Engineer: The target is a UPF0223 family protein from Acholeplasmatales, and the chain shown may be only one domain of it. The binder is a nanobody of 117 residues. These are the starting sequences.
Target: MKNKNYDIDFELFTVEEVVKIVGFFKLIEDAKTKRIDKDLLIRKYKEYRSIINSIALEKKYDRMLYEKSGVSIYHTIKNLH
Starting nanobody: EVQLVESGGGLVQTGGSLRLSCTASGSTSNLLWEGWYRQVPGTQYELVAGIRSSGRITYEDSVKGRFTISRDNAKNTLYLQMNSLKPEDTGMYYCAGLLRSTFELSWGQGTQVTVSS

A model of the two together, with the target as the first chain:
């Protein structure tokens, strides 16, 4: 696939969970160029982690987002502190 | 890229029935999932029922056994048969489709359902 779509394990999640996951990815991408409320970002990160509920998937999606958009979830969240 | 148009809302008495329709046009092969949401103004949207392109159906607990979602592929039309309606079912009902290309929801304009006692 040549398209720069998100690569999400759709069948592991409800549609509501997928929407929240993608919403979080977009927020991380936006943080690359925009000021984002720290409290909002932390809250969405906690929500995201509770949905994923897997360190392996967190690493997979961090790599996927880096390859797609040039941003890292880990580094974005770490830099808030 | 995908347009969704709802119809079939209205005023009905408690215990009554309505059937909502949602006709999709445009790049309809781009839909991974289609469903119905509802909202009382000033509140969050609540998922009512949905169907994946695979045919897998999901219902919110509060509507199980009363509502039936179905799809007519020849007409690109999604249906929600709502039976045994309660005042708590009152709200604006929206058809939504999850796009394969973006994993974002495309929304219809909404149709009002009002259930009187």
């Amino acid at each position: 696939m040549k398209n720069k779509n998100y690569d999400i394990d759709f069948e592991l999640f409800t549609v509501e969970e997928v929407v929240k996951i993608v919403g979080f990815f977009k927020l991380i991408e936006d943080a690359k160029t925009k000021r984002i409320d720290k409290d909002l970002l932390i809250r969405k990160y906690k929500e995201y982690r509770s949905i994923i509920n897997s360190i392996a998937l967190e690493k997979k999606y961090d790599r996927m987002l880096y390859e797609k958009s040039g941003v890292s979830i880990y580094h974005t969240i770490k830099n808030l502190h | 890229e995908v347009q969704l148009v709802e119809s079939g809302g209205g005023l009905v008495q408690t215990g009554g029935s309505l059937r909502l329709s949602c006709t999709a046009s445009g790049s309809t092969s781009n839909l991974l999932w289609e469903g119905w949401y509802r909202q009382v103004p000033g509140t969050q949207y609540e998922l009512v029922a949905g169907i994946r392109s695979s045919g897998r159906i999901t219902y919110e607990d509060s509507v199980k056994g009363r509502f039936t979602i179905s799809r007519d592929n020849a007409k690109n039309t999604l249906y929600l048969q709502m039976n045994s309606l309660k005042p708590e079912d009152t709200g604006m009902y929206y058809c939504a489709g999850l796009l394969r290309s973006t994993f974002e929801l495309s929304w219809g304009q909404g149709t009002q359902v009002t259930v009187s006692s």
What does the site look like?

Analyst: It is a greasy strip with charges along its edges. Target helices supply Phe10, Val15, Val18, Val19 and Val22, with Glu11, Glu16 and Lys26 as the charged residues. Target loops add Asn3, Lys4, Asn5, Tyr6, Ile8 and Phe13. Numbering is sequential along each chain. The structures and the shifts in binding are all computed forecasts; none is a laboratory result. The parent is the best design so far, and a mutant replaces it only by ranking higher.

Engineer: The first mutant pairs Trp33→Phe in CDR1 with Arg52→Ile in CDR2. How does it fare?

Analyst: It ranks lower than the parent. In the parent, Trp33 lies against target Val15, while Arg52 covers Phe10, forms a salt bridge with Glu11 and hydrogen-bonds to the backbone of Phe13. The mutant's placement is too uncertain to read new contacts. Isoleucine has no charge to offer Glu11, which may contribute, but the two swaps are not separated.

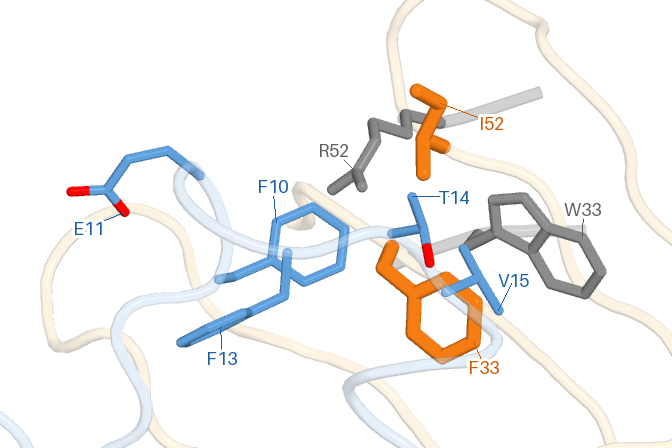
Close-up of Trp33→Phe + Arg52→Ile near target Phe10, Glu11 and Val15, with the old side chains gray, the new ones orange and the target's residues blue. The close-ups each come from a single predicted structure, whose polar contacts are dashed; a bond that most other predictions lack is treated as absent in the text.

Engineer: Next is a single swap in CDR1, Leu32→Trp. What does the larger side chain do?

Analyst: Predicted affinity falls. Leu32 rests on target Phe10 in the parent, and the model finds no dependable position for the tryptophan. Since both residues are hydrophobic, size is the likelier problem: the bulkier ring may not fit where leucine does.

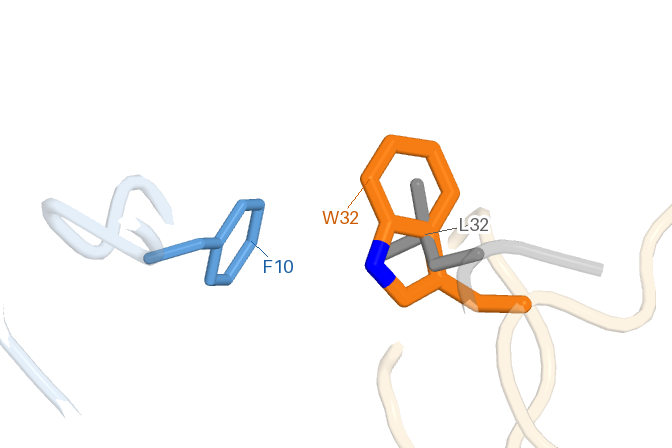
Close-up of Leu32→Trp beside target Phe10.

Engineer: Moving to CDR3, Ser101→Asn. Does it matter?

Analyst: Hardly; the mutant ranks level with the parent, which stays. Ser101 makes a hydrogen bond to target Asn5 through its own backbone. Asn101 loses that and only grazes Lys4, Asn5 and Tyr6. Elsewhere, binder Arg52 gains a hydrogen bond to the backbone of Phe10 and Arg56 a salt bridge with Glu11, while Glu104 rests less closely on Lys26. These gains and losses may roughly cancel.

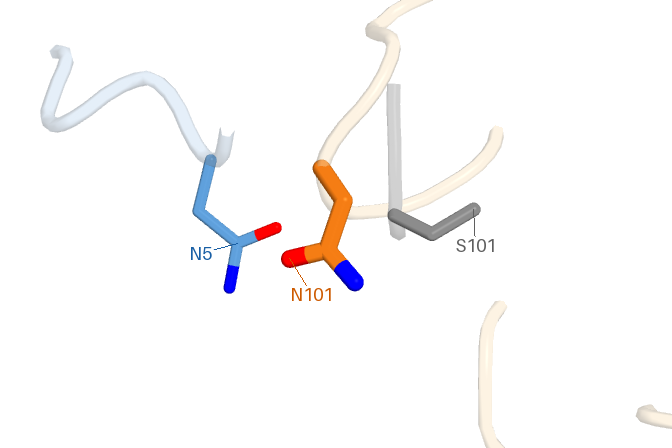
Close-up of Ser101→Asn beside target Asn5.

Engineer: Then Leu98→Met, also in CDR3. Both are hydrophobic, so is there any difference?

Analyst: Yes, the mutant ranks higher and becomes the new parent. Leu98 touches target Phe10; Met98 keeps that contact and adds Val18. A plausible reason is methionine's longer, flexible side chain, which can cover more of a greasy surface.

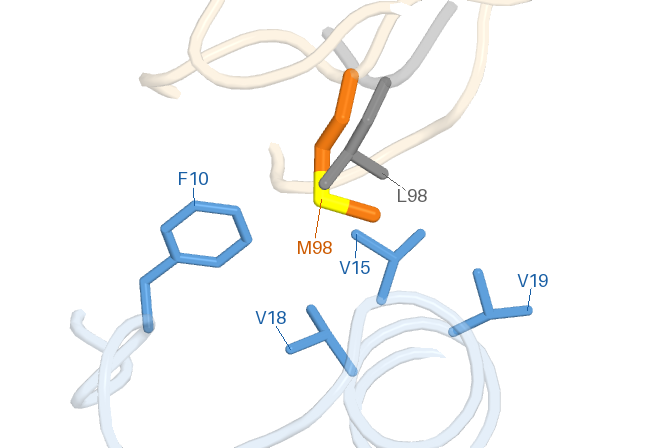
Close-up of Leu98→Met with target Phe10, Val15, Val18 and Val19.

Engineer: On that parent, Arg52→Glu in CDR2 is combined with Phe103→Gln in CDR3. What happens?

Analyst: The pair is predicted to be severely damaging. Arg52 had covered target Phe10 and hydrogen-bonded to the backbone of Phe13; Glu52 merely brushes Val15. Phe103 had been buried among Tyr6, Ile8, Phe10 and Val18. Gln103 instead makes a backbone-to-backbone hydrogen bond with Ile8 and another hydrogen bond to Glu11. The binder also settles in a different pose. Replacing an aromatic ring with a polar side chain probably costs greasy contact, though the swaps' shares are unknown.

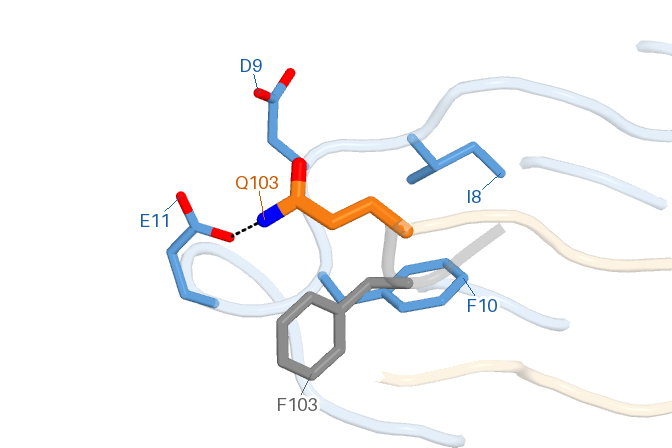
Close-up of Phe103→Gln with target Ile8, Asp9, Phe10 and Glu11, the old binder laid onto the new pose.

Engineer: What about Arg56→Met in CDR2 plus Phe103→Asn in CDR3?

Analyst: This mutant ranks far lower. Arg56 makes only slight contact with target Glu11, whereas Phe103 fills the pocket formed by Tyr6, Ile8, Phe10 and Val18. Neither new side chain can be placed reliably. The small, polar asparagine is a poor match for that pocket and may be the larger fault, but the pair leaves this open.

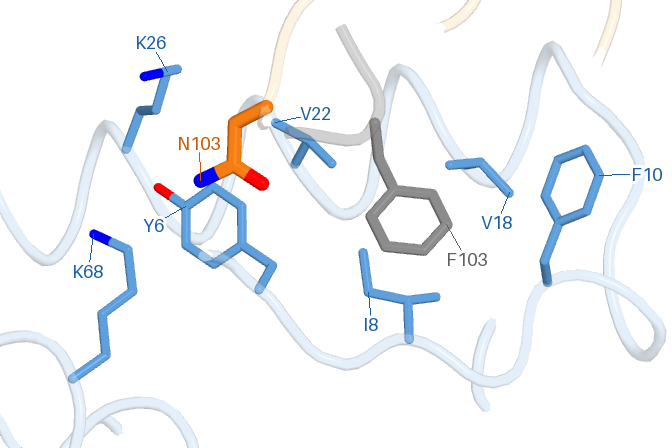
Close-up of Phe103→Asn with target Tyr6, Ile8, Phe10 and Val18, the mutant laid onto the parent's pose.

Engineer: Here both positions receive rings: Arg52→Tyr in CDR2 and Phe103→His in CDR3. Is that enough?

Analyst: No, the pair is predicted to destabilize the complex. Tyr52 lies against target Val15, giving up Arg52's contact with Phe10 and its hydrogen bond to the backbone of Phe13. His103 keeps Phe10 but loses Tyr6, Ile8 and Val18, and the whole pose shifts. Histidine is more polar than phenylalanine, which may suit this greasy pocket less well.

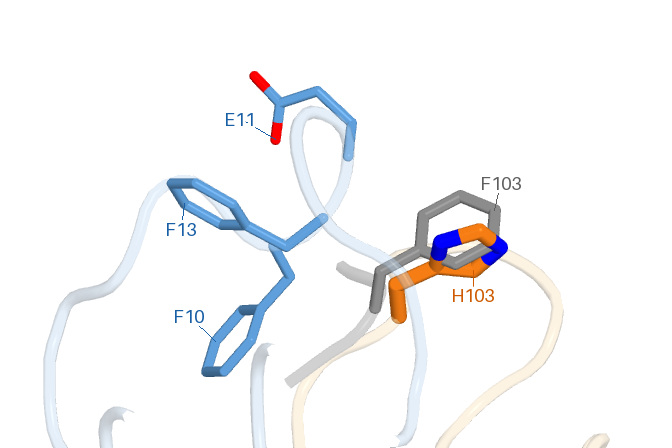
Close-up of Phe103→His with target Phe10, Glu11 and Phe13, the old binder laid onto the new pose.

Engineer: Two swaps in CDR3 now: Met98→Leu, which restores the starting residue, and Phe103→Tyr. How do they do?

Analyst: Predicted affinity drops sharply. Leu98 keeps target Phe10 but loses Val18. Tyr103 holds Tyr6, Ile8 and Val18 and reaches Val22, yet gives up Phe10. Binder Tyr37, in the framework, also comes away from Glu16. The lost contacts fit the direction, but they don't clearly account for so large a fall or divide the blame.

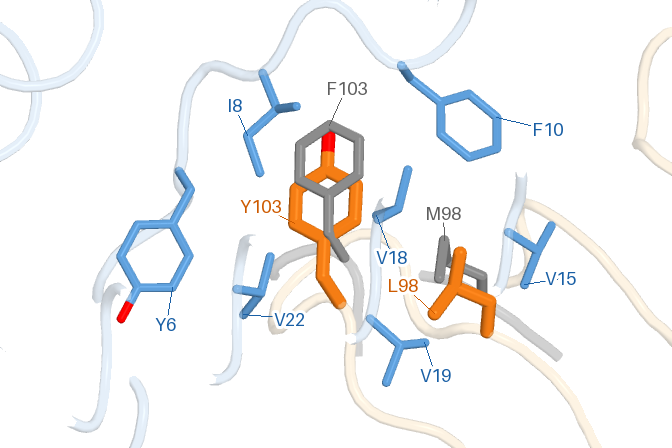
Close-up of Met98→Leu + Phe103→Tyr with target Tyr6, Ile8, Phe10 and Val18.

Engineer: Arg52→Lys in CDR2 goes with Ser101→Arg in CDR3. One positive charge is exchanged and another added. The result?

Analyst: The pair is predicted to be advantageous, and both swaps carry forward in a new parent. Lys52 stays on target Phe10, hydrogen-bonds to the backbones of Phe10 and Phe13, and forms a salt bridge with Glu11 that the previous parent lacked. Arg101 lies along Asn5 and shares a backbone-to-backbone hydrogen bond with Tyr6, where Ser101 had made only light contact. Phe103 also gains Val22, while Glu104 loses some contact with Lys26. The opposite charges at Lys52 and Glu11 probably help, but the credit belongs to the pair.

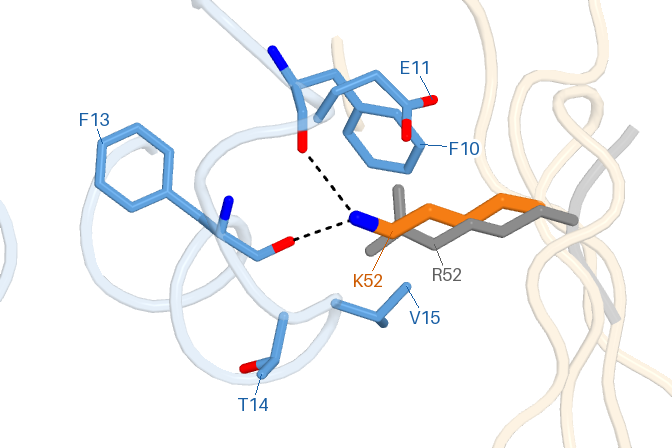
Close-up of Arg52→Lys with target Phe10, Glu11 and Phe13.

Engineer: Phe103→Lys comes alone, in CDR3. Can this position take a charge?

Analyst: Apparently not: the mutant ranks far lower. Phe103 sits among target Tyr6, Ile8, Phe10, Val18 and Val22, and the lysine has no trustworthy placement there. Burying a charge among hydrophobic side chains is normally costly, which is a likely reason. With only one swap, the predicted loss belongs to this position.

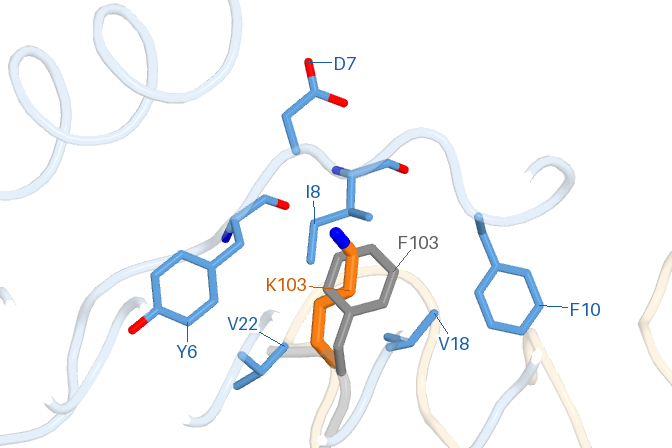
Close-up of Phe103→Lys with target Tyr6, Ile8, Phe10 and Val22, the mutant laid onto the parent's pose.

Engineer: Leu32→Arg in CDR1 joins Glu104→Leu in CDR3. What do these do?

Analyst: Together they rank lower. Arg32 has only a loose touch on target Phe10, which Leu32 had covered. Leu104 moves onto Asn5 and cannot replace Glu104's salt bridge with Lys26. The pose changes too. Losing that charge pair is a reasonable suspect, though either swap could be responsible.

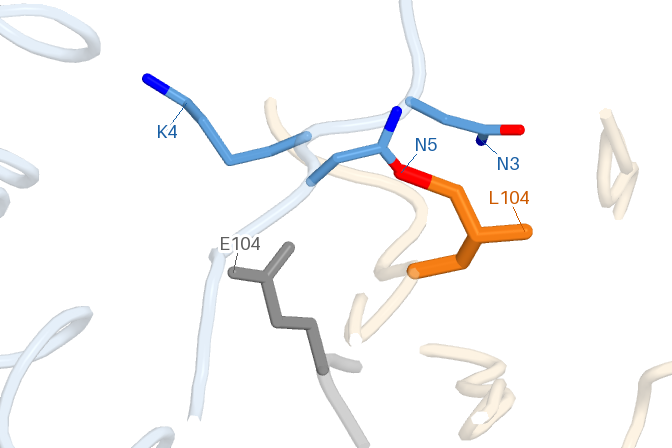
Close-up of Glu104→Leu with target Asn3, Lys4 and Asn5, the old binder laid onto the new pose.

Engineer: Lys52→Glu, a single swap in CDR2, reverses the charge. Is it tolerated?

Analyst: It is predicted to be severely damaging. Lys52 pairs with target Glu11, covers Phe10 and hydrogen-bonds to the backbones of Phe10 and Phe13. The model gives no firm position for Glu52. A negative side chain facing Glu11 would be expected to repel it, and no second swap shares the blame.

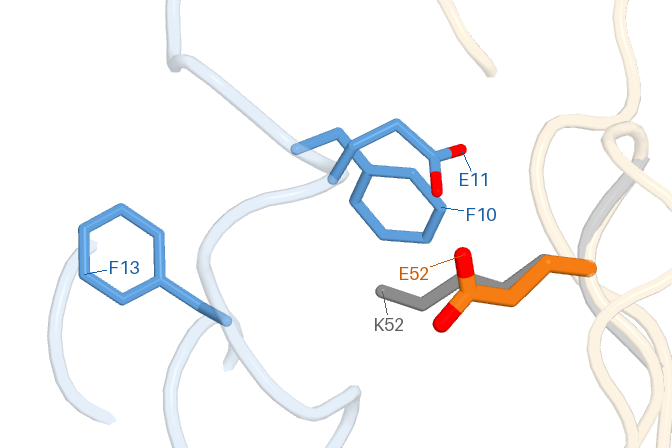
Close-up of Lys52→Glu with target Phe10, Glu11 and Phe13, the mutant laid onto the parent's pose.

Engineer: Phe103→Tyr returns, this time alone. Does it behave differently on the current parent?

Analyst: It is predicted to be neutral, so the parent stays. Tyr103 keeps every target neighbour of Phe103, namely Tyr6, Ile8, Phe10, Val18 and Val22, and adds a hydrogen bond to the backbone of Ile8. The cost of burying a polar hydroxyl may offset that bond. The earlier pair with Leu98 fared much worse, but on a different parent, so the comparison is suggestive only.

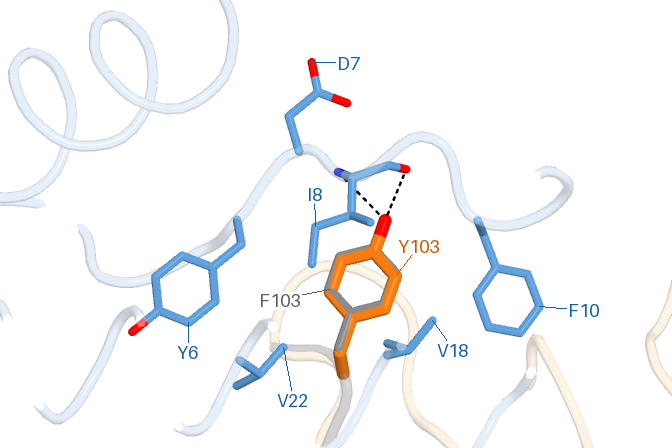
Close-up of Phe103→Tyr with target Tyr6, Ile8, Phe10 and Val22.

Engineer: Trp33→Phe also returns, now with Arg101→Lys in CDR3. Any better?

Analyst: No, predicted affinity falls again. Phe33 keeps target Val15 but loses the contact Trp33 had with Phe10. Lys101 retains Arg101's contact with Asn5 and the backbone-to-backbone hydrogen bond with Tyr6. The smaller ring at position 33 is therefore the likelier weakness, though the pair doesn't prove it.

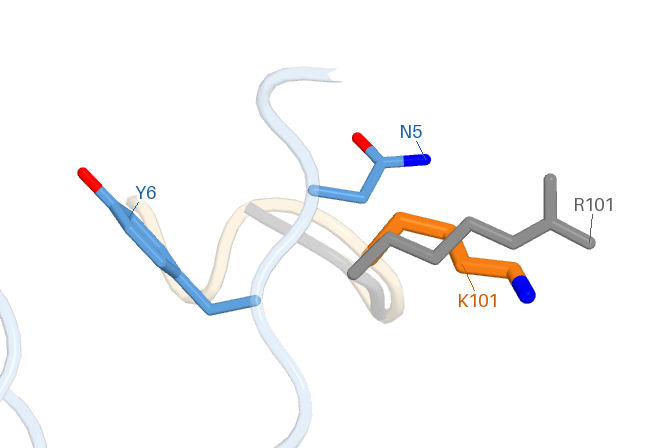
Close-up of Arg101→Lys with target Asn5 and Tyr6.

Engineer: Two arginines come in together: Ser53→Arg in CDR2 and Leu105→Arg in CDR3. What do they bring?

Analyst: The mutant ranks higher, and both swaps enter the parent. Leu105 had little more than a light touch on target Val19. Arg105 lies against Val19 and adds a salt bridge with Glu16, an attraction between opposite charges that may explain the gain. Position 53 has no lasting target contact before or after, so the contacts favor Arg105 without isolating it.

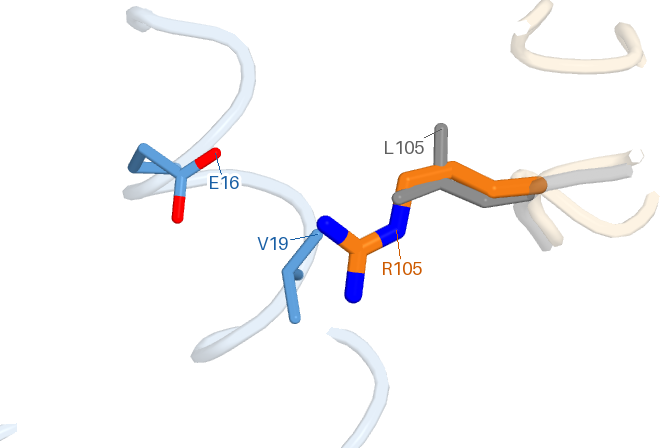
Close-up of Leu105→Arg with target Glu16 and Val19.

Engineer: Leu32→Trp in CDR1 is back, with Phe103→Arg in CDR3. How does this pair rank?

Analyst: Far lower. The parent has Leu32 on target Phe10 and Phe103 deep among Tyr6, Ile8, Phe10, Val18 and Val22; neither replacement settles credibly. Arginine, like lysine, would bring a charge into a hydrophobic pocket. Trp32 was unfavorable by itself earlier, so both swaps may contribute.

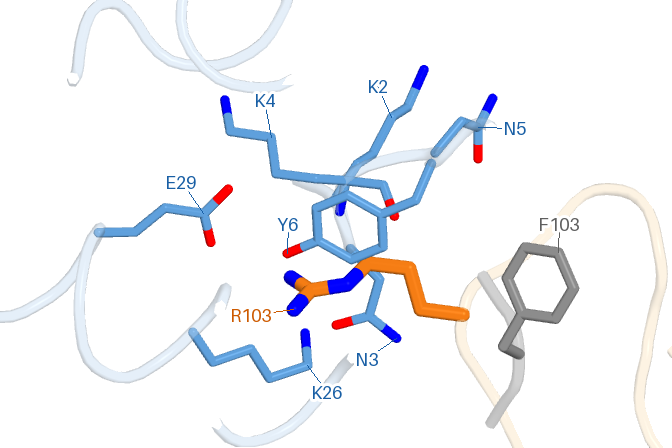
Close-up of Phe103→Arg with target Asn3, Asn5, Tyr6 and Lys26, the mutant laid onto the parent's pose.

Engineer: Met98→Trp and Arg101→Ala both fall in CDR3. What is the effect?

Analyst: They are predicted to destabilize the complex strongly. Met98 now spans target Phe10, Val15 and Val18, while Arg101 holds Asn5 and the backbone of Tyr6. The modelled interface becomes unreliable at both positions. Tryptophan may be too bulky and alanine too short, but the pair cannot show which matters more.

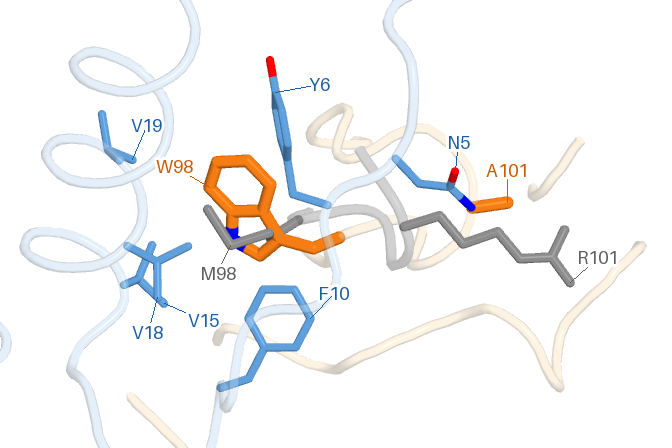
Close-up of Met98→Trp + Arg101→Ala with target Asn5, Tyr6, Phe10 and Val18.

Engineer: And Ser54→Lys in CDR2 with Thr102→Gly in CDR3?

Analyst: Another large predicted loss. Ser54 hydrogen-bonds to target Glu11, and Thr102 lightly touches Asn3, Lys4, Asn5, Tyr6 and Val22. The mutant yields no dependable contacts. A lysine near Glu11 might look attractive on charge alone, so the contacts don't really explain the size of this fall. Glycine does remove Thr102's side chain, but its share is unknown.

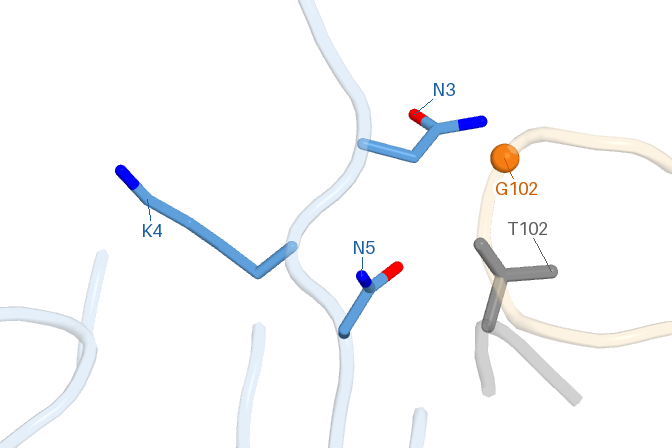
Close-up of Thr102→Gly with target Asn3, Lys4 and Asn5, the mutant laid onto the parent's pose.

Engineer: So which design finishes as the overall best?

Analyst: The parent that gained Arg53 and Arg105. Relative to the start it carries Arg52→Lys + Ser53→Arg + Leu98→Met + Ser101→Arg + Leu105→Arg, and it ranks far higher in the predictions.
Final nanobody: EVQLVESGGGLVQTGGSLRLSCTASGSTSNLLWEGWYRQVPGTQYELVAGIKRSGRITYEDSVKGRFTISRDNAKNTLYLQMNSLKPEDTGMYYCAGMLRRTFERSWGQGTQVTVSS

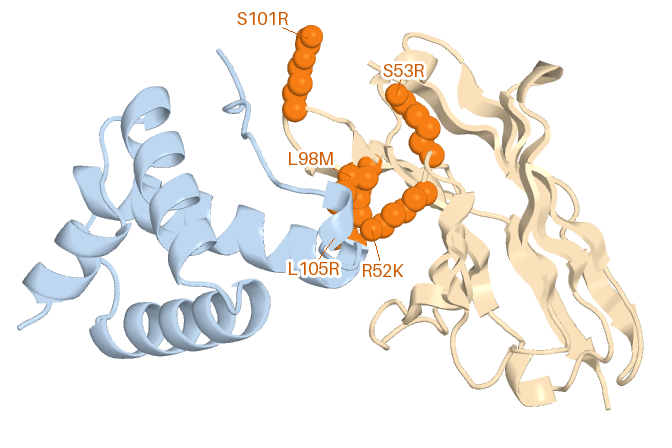
The whole final complex, with the target pale blue, the binder pale orange and the side chains that differ from the start as orange spheres.

Engineer: What does this target want from a binder?

Analyst: The predictions favor a greasy center with charges matched around it. Binder position 103 is the anchor: it wants phenylalanine, with tyrosine tolerated alone on the later parent. Lysine there is clearly damaging, and every pair that put glutamine, asparagine, histidine or arginine there also lost. Position 98 favors methionine over leucine, while tryptophan lost in a pair. Leucine suits position 32 better than tryptophan, and tryptophan looks preferable to phenylalanine at 33, though that was seen only in pairs.

Around the edge, position 52 wants a positive side chain facing target Glu11, and glutamate should be avoided. Lysine may improve on arginine there, but it arrived with Arg101, which itself appears useful along Asn5 and Tyr6. Arg105 probably helps by pairing with Glu16, with the caveat that Arg53 came with it. Keeping Glu104 opposite Lys26 also seems sensible, as does leaving Ser54 and Thr102 alone, though those losses came only in pairs.